The target was a bacterial DUF3996 domain-containing protein.

Target sequence: MKKTIAVVMLALGVSLAQANGPVKEGGDFGLGLIAGEPTGISWKLWSGKERAWDGAVAWSFIDEGYLRLHADYLWHDFQLIEVERGQLPVYFGIGGTLWSGQRAHYEKHFNLGVRGVVGLEYIFPQAPVDIFLELAPTVGLVPETGFDVQGGIGLRFFF

Starting binder: ERRRDLEEAVAEGEFLLRLADLLFRFAQESGFFPPPIREIFGRFYRFFRRGLRRWLRRRRRELEQ

Co-folded model of the target and the binder:
Amino acid sequence: MKKTIAVVMLALGVSLAQANGPVKEGGDFGLGLIAGEPTGISWKLWSGKERAWDGAVAWSFIDEGYLRLHADYLWHDFQLIEVERGQLPVYFGIGGTLWSGQRAHYEKHFNLGVRGVVGLEYIFPQAPVDIFLELAPTVGLVPETGFDVQGGIGLRFFF
Amino acid sequence: ERRRDLEEAVAEGEFLLRLADLLFRFAQESGFFPPPIREIFGRFYRFFRRGLRRWLRRRRRELEQ
Repeated sequence: MKKTIAVVMLALGVSLAQANGPVKEGGDFGLGLIAGEPTGISWKLWSGKERAWDGAVAWSFIDEGYLRLHADYLWHDFQLIEVERGQLPVYFGIGGTLWSGQRAHYEKHFNLGVRGVVGLEYIFPQAPVDIFLELAPTVGLVPETGFDVQGGIGLRFFF
Repeated sequence: ERRRDLEEAVAEGEFLLRLADLLFRFAQESGFFPPPIREIFGRFYRFFRRGLRRWLRRRRRELEQ
């Protein structure tokens, strides 16, 4: 527990020292929700003015409960759409996704894939909040190849 | 200029609190989401509201000084 708290405090400290992202008066790290496919907890870490990491941890409760997660590296274009108040970057990126599920009969399987992501983010001019919408074409690679499209909308608080 | 920014911040904070309340009520009352998902939304709503209210109080204090 103390080591986990120390790691979190160090990560927050590093983020504050590198507060070069676009969110005014917040930190570069955001925590929030995404609703869609997946649905769950979203996070984002700005690593510069136009680049960020993001990801999500999601759950399915329809069948036997399984975990889905992803992480992406993102590039943002702040000049494609200009608005009078706030910022409305279009972003794109690439990432990986991992999910576990049970087959109906016999075994739990881990699945690994690669995702591309395209999205739209609104960053409030004063409040440390964003709202975002994204789509992520995803190719499953292990254990079998497959294609799926993930996406959703969400909201994050940055600190 | 600083005062205008603070007035905008207060207005944004108040708007976002109302939006969060609306989304929370929709998620809880619509029947679209299963109970475990509604619980996650509720926990995030409380986290978001607490953080935003704290931020908003700070902006209001600065505006009154």

Nothing was measured: all structures and effects on binding were computed predictions.

## Design 1

The first replacement, F41W, was predicted to weaken binding greatly relative to the starting binder, our initial template. On the binder's second helix, F41 had rested against target L33 and T39. Tryptophan kept only L33, suggesting that its larger ring fitted this spot poorly.

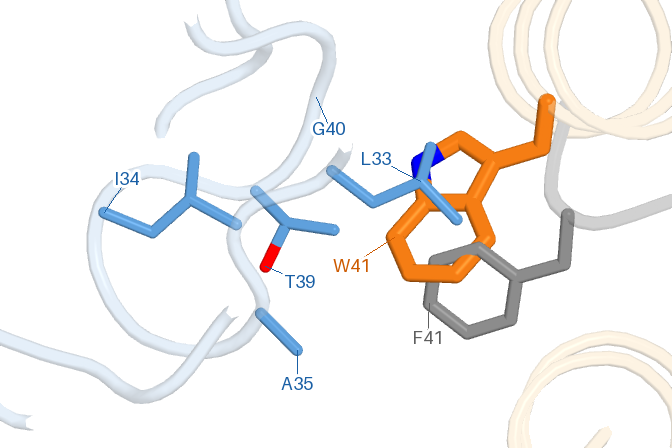
F41W near target L33, A35 and T39, with the old side chain gray, the new one orange and target residues blue. Each close-up shows one of several predicted models, with close polar atoms joined by dashes; the discussion ignores those that don't recur across predictions.

## Design 2

With E8K+R59K, computed binding went down. On the first helix, binder E8 had formed a salt bridge with target R85 and a hydrogen bond with Q126, and lysine lost both. Binder K59 preserved the bridge to target E25, so the charge reversal was the likelier cause, though it was not tried alone.

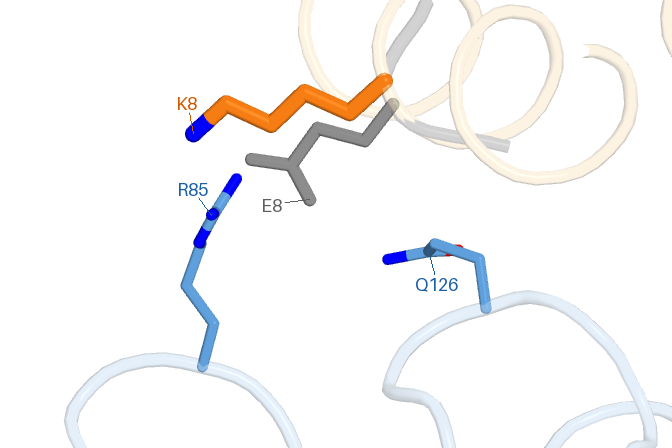
E8K beside target R85 and Q126.

## Design 3

L52Y sent computed binding sharply down. The binder's leucine, on the second helix, had leaned on target F157. With a bulkier, more polar tyrosine there, the binder could not be placed reliably, so crowding remained only a guess.

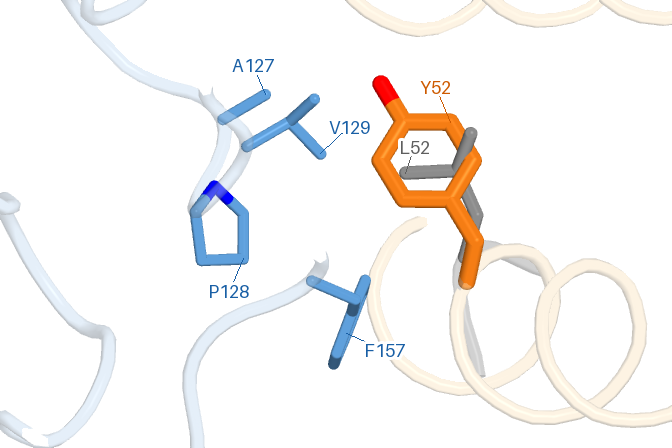
L52Y, overlaid on the template's pose, near target A127, P128, V129 and F157.

## Design 4

Next came F44I+L52F, which was predicted to weaken binding severely. Binder F44 had covered target G32, L33 and L155, where glycine's lack of a side chain may leave room for a flat ring. No dependable pose emerged, and losing that ring could not be separated from enlarging binder L52.

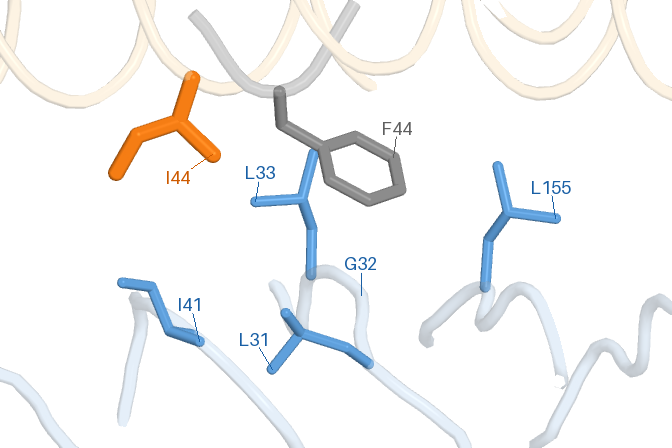
F44I among target L31, G32, L33, I41 and L155.

## Design 5

E1S was predicted to strengthen binding. At the binder's N-terminal tip, neither glutamate nor serine made lasting contact with the target, so the contacts did not explain the gain. This design became the template.

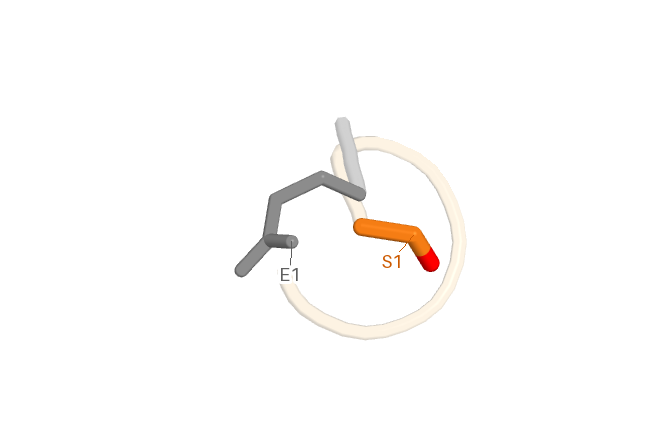
E1S, with no target residue near enough to show.

## Design 6

Computed binding fell with I37E. Early in the second helix, binder I37 had nestled against target T39 and W59, whereas glutamate hydrogen-bonded to target S60. One polar bond was probably a poor trade for that nonpolar packing.

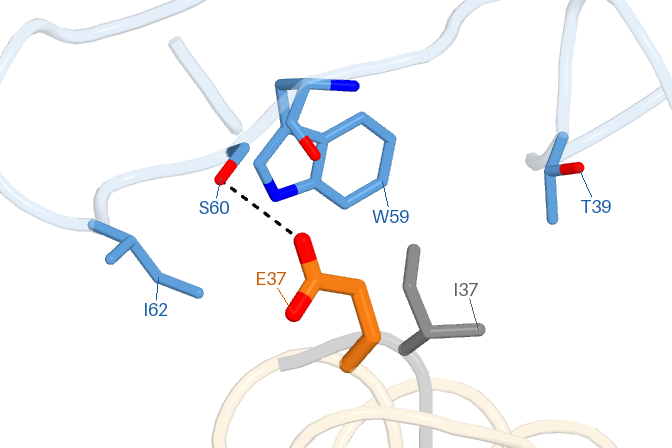
I37E near target T39, W59, S60 and I62.

## Design 7

With P36E+G51N, both on the second helix, computed binding went up. Binder G51 had hardly reached target F157, but asparagine lay against both F157 and F159. Binder E36 only grazed target I62, where proline had made no stable contact. Filling the space beside the two rings was a plausible explanation, although neither replacement was tested alone. Both joined E1S in the template.

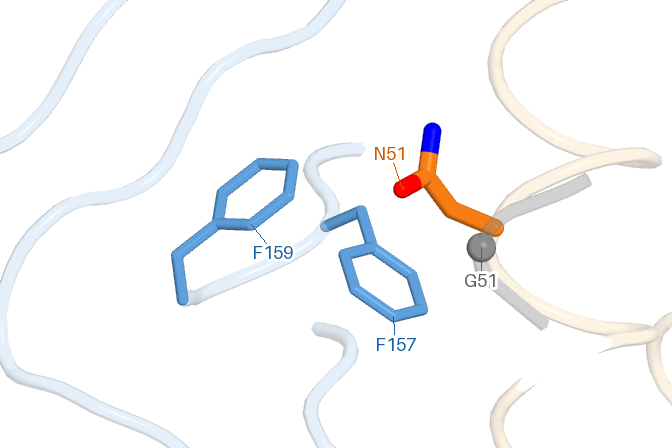
G51N beside target F157 and F159.

## Design 8

N51L+W55F was predicted to weaken binding. Binder L51 kept asparagine's two aromatic partners. Farther along the helix, F55 held target A127 and P128 but lost tryptophan's contact with Q126, and binder F47 left target L31. The smaller ring may have covered the target loop less well, though the leucine could also have contributed.

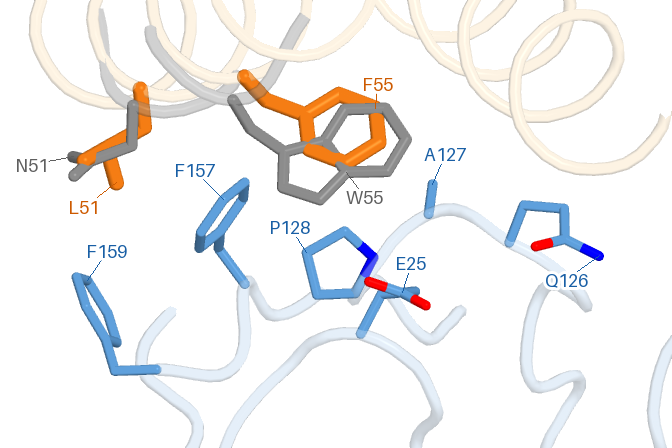
N51L+W55F with target Q126, A127, P128, F157 and F159.

## Design 9

For F15K+I40F, computed binding dropped steeply. Binder I40 had only brushed target L33, while phenylalanine reached target G40, I41 and F61. On the first helix, however, K15 gave up the aromatic contact with target F124, and binder D5, E12 and F41 each lost an interaction. The new packing apparently could not repay those losses.

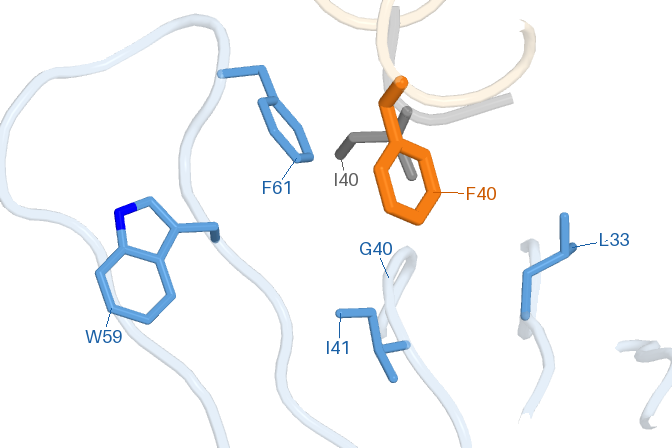
I40F among target L33, G40, I41, W59 and F61.

## Design 10

E12R was predicted to weaken binding greatly. From the first helix, binder E12 had bridged to target R85, lain along F124, P125 and Q126, and hydrogen-bonded to the backbone of Q126 and A127. The arginine design had no trustworthy pose. A positive side chain would likely repel target R85 and could not accept those hydrogen bonds.

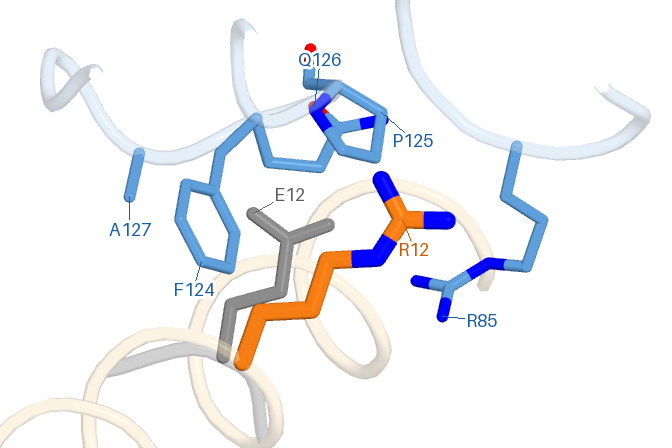
E12R, overlaid on the template's pose, beside target R85 and F124 through A127.

## Design 11

F47S brought a large fall in computed binding. On the second helix, binder F47 had spanned target L31 and F159, and serine held neither. Contacts appeared elsewhere, including a salt bridge from binder E8 to target R85, but covering this hydrophobic patch seemed to matter more.

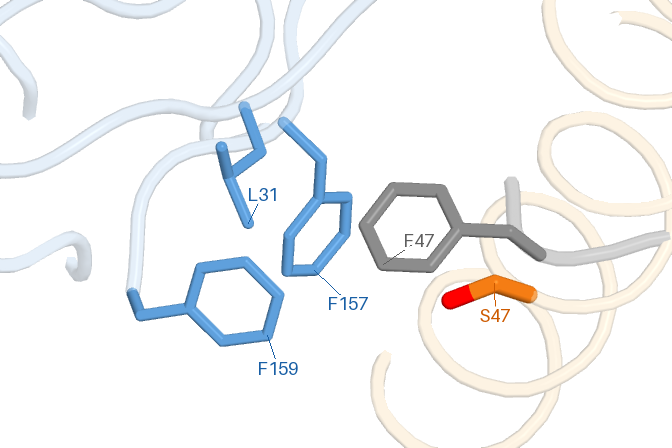
F47S near target L31, F157 and F159.

## Design 12

With L16P+F44Y, computed binding went far down. Binder L16 had touched target F124 and V129, and binder F44 had sat over target G32, L33 and L155. The new pose was too uncertain to read. Proline may have disrupted the first helix, tyrosine may have buried a hydroxyl among nonpolar groups, or both.

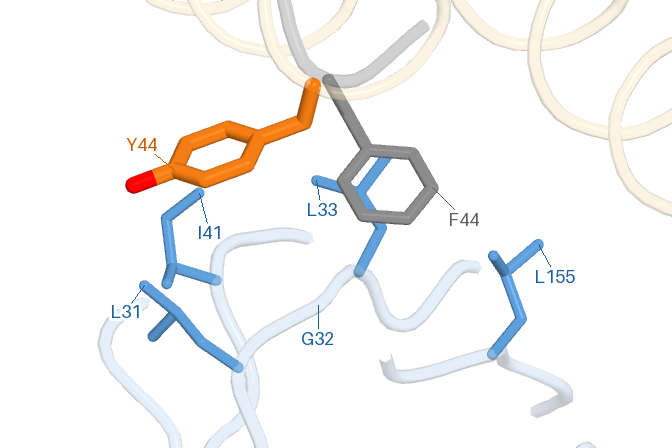
F44Y among target L31, G32, L33, I41 and L155.

## Design 13

The first-helix pair A9K+L19M was predicted to weaken binding substantially. Binder K9 kept alanine's contact with target Q126 and added a salt bridge to E25, while M19 lost leucine's faint touch on target I131. Binder D5, E12 and F15 lost interactions with target K24, A127 and F124, respectively, perhaps because the helix had shifted.

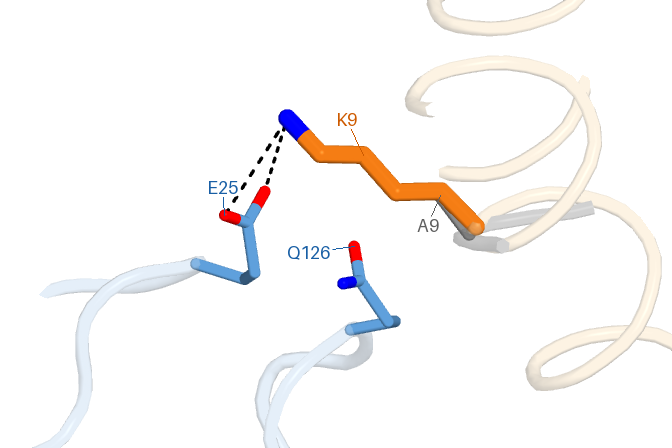
A9K beside target E25 and Q126.

## Design 14

D5N left computed binding about unchanged, and the template stayed. Early in the first helix, binder D5 had bridged to target K24 and touched Q126, while asparagine merely skimmed both. Either that bridge was worth little, or a new hydrogen bond from binder E36 to target S60 compensated.

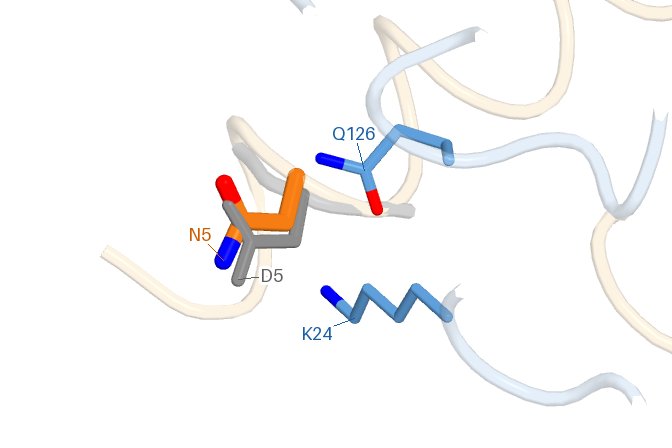
D5N beside target K24 and Q126.

## Design 15

Computed binding plunged with E12M+F15W. Both original binder residues had met the target loop around F124, but this design could not be positioned with confidence. Losing the glutamate's polar bonds would fit the E12R result, though the bulkier tryptophan might have shared the blame.

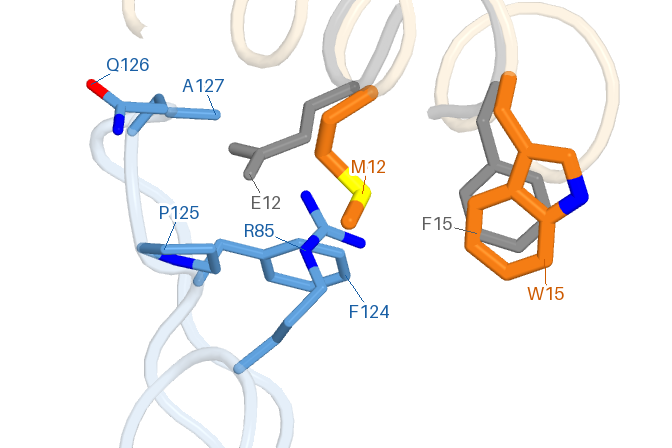
E12M+F15W, overlaid on the template's pose, near target R85 and F124 through A127.

## Design 16

L16H+F47M made little difference to predicted binding and was not carried forward. Binder H16 kept leucine's contact with target V129, exchanged F124 for L155 and R156, and hydrogen-bonded to the backbone of D130 and R156. Binder M47 lost target F159 and scarcely reached L31. The histidine's gains may have offset that thinner packing.

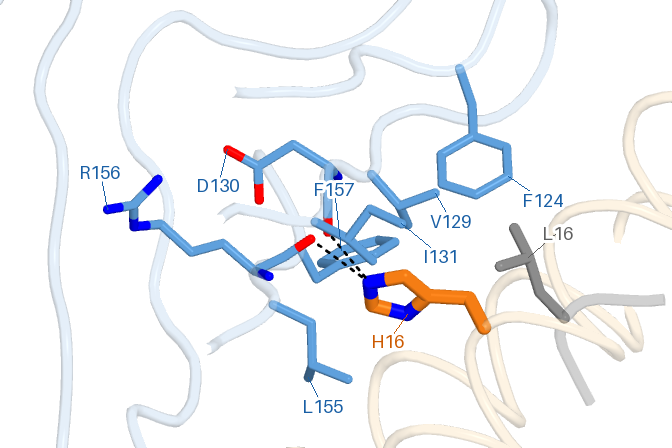
L16H among target F124, V129, D130, L155 and R156.

## Design 17

W55R was predicted to weaken binding sharply. Binder W55 had stretched across target Q126, A127 and P128. Arginine retained P128, bridged to target E25 and hydrogen-bonded to the Q126 backbone, while binder D5, F41 and F47 each lost a partner. As with W55F, the broad indole ring seemed hard to replace.

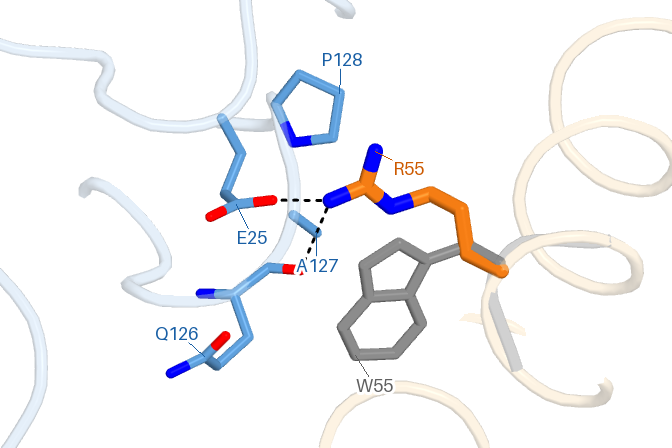
W55R near target E25, Q126, A127 and P128, with the template overlaid on the new pose.

## The resulting binder

The best design was the seventh, carrying E1S+P36E+G51N, with computed binding far above that of the starting binder.

Final sequence: SRRRDLEEAVAEGEFLLRLADLLFRFAQESGFFPPEIREIFGRFYRFFRRNLRRWLRRRRRELEQ

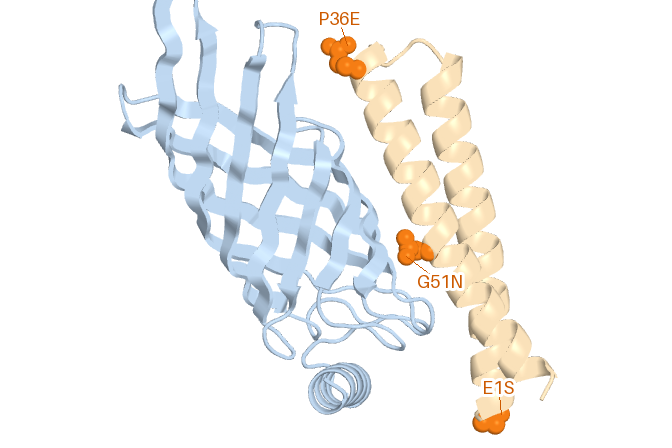
The final complex, with the target pale blue, the binder pale orange and the replaced side chains as orange spheres.

The predictions favored a hydrophobic binder face over the target's strands and nearby loops: isoleucine at 37, phenylalanine at 41 and 47, leucine at 52 and tryptophan at 55. Phenylalanines at 15 and 44 also looked valuable, though they were changed only in pairs, and binder F48 contacted the strands but was never varied. The key polar residue appeared to be binder E12, whose carboxylate met target R85 and the backbone of Q126 and A127. Glutamate at binder position 8 and asparagine at 51 had support only from paired replacements, while position 5 tolerated asparagine, and 16 took histidine in place of leucine when accompanied by F47M.

The predictions disfavored larger side chains at binder positions 41 and 52, charge reversal at 12 and probably 8, and probably proline within the first helix. They also went against trading hydrophobic coverage at 37, 47 or 55 for polar side chains, even when a new hydrogen bond or salt bridge came with the trade.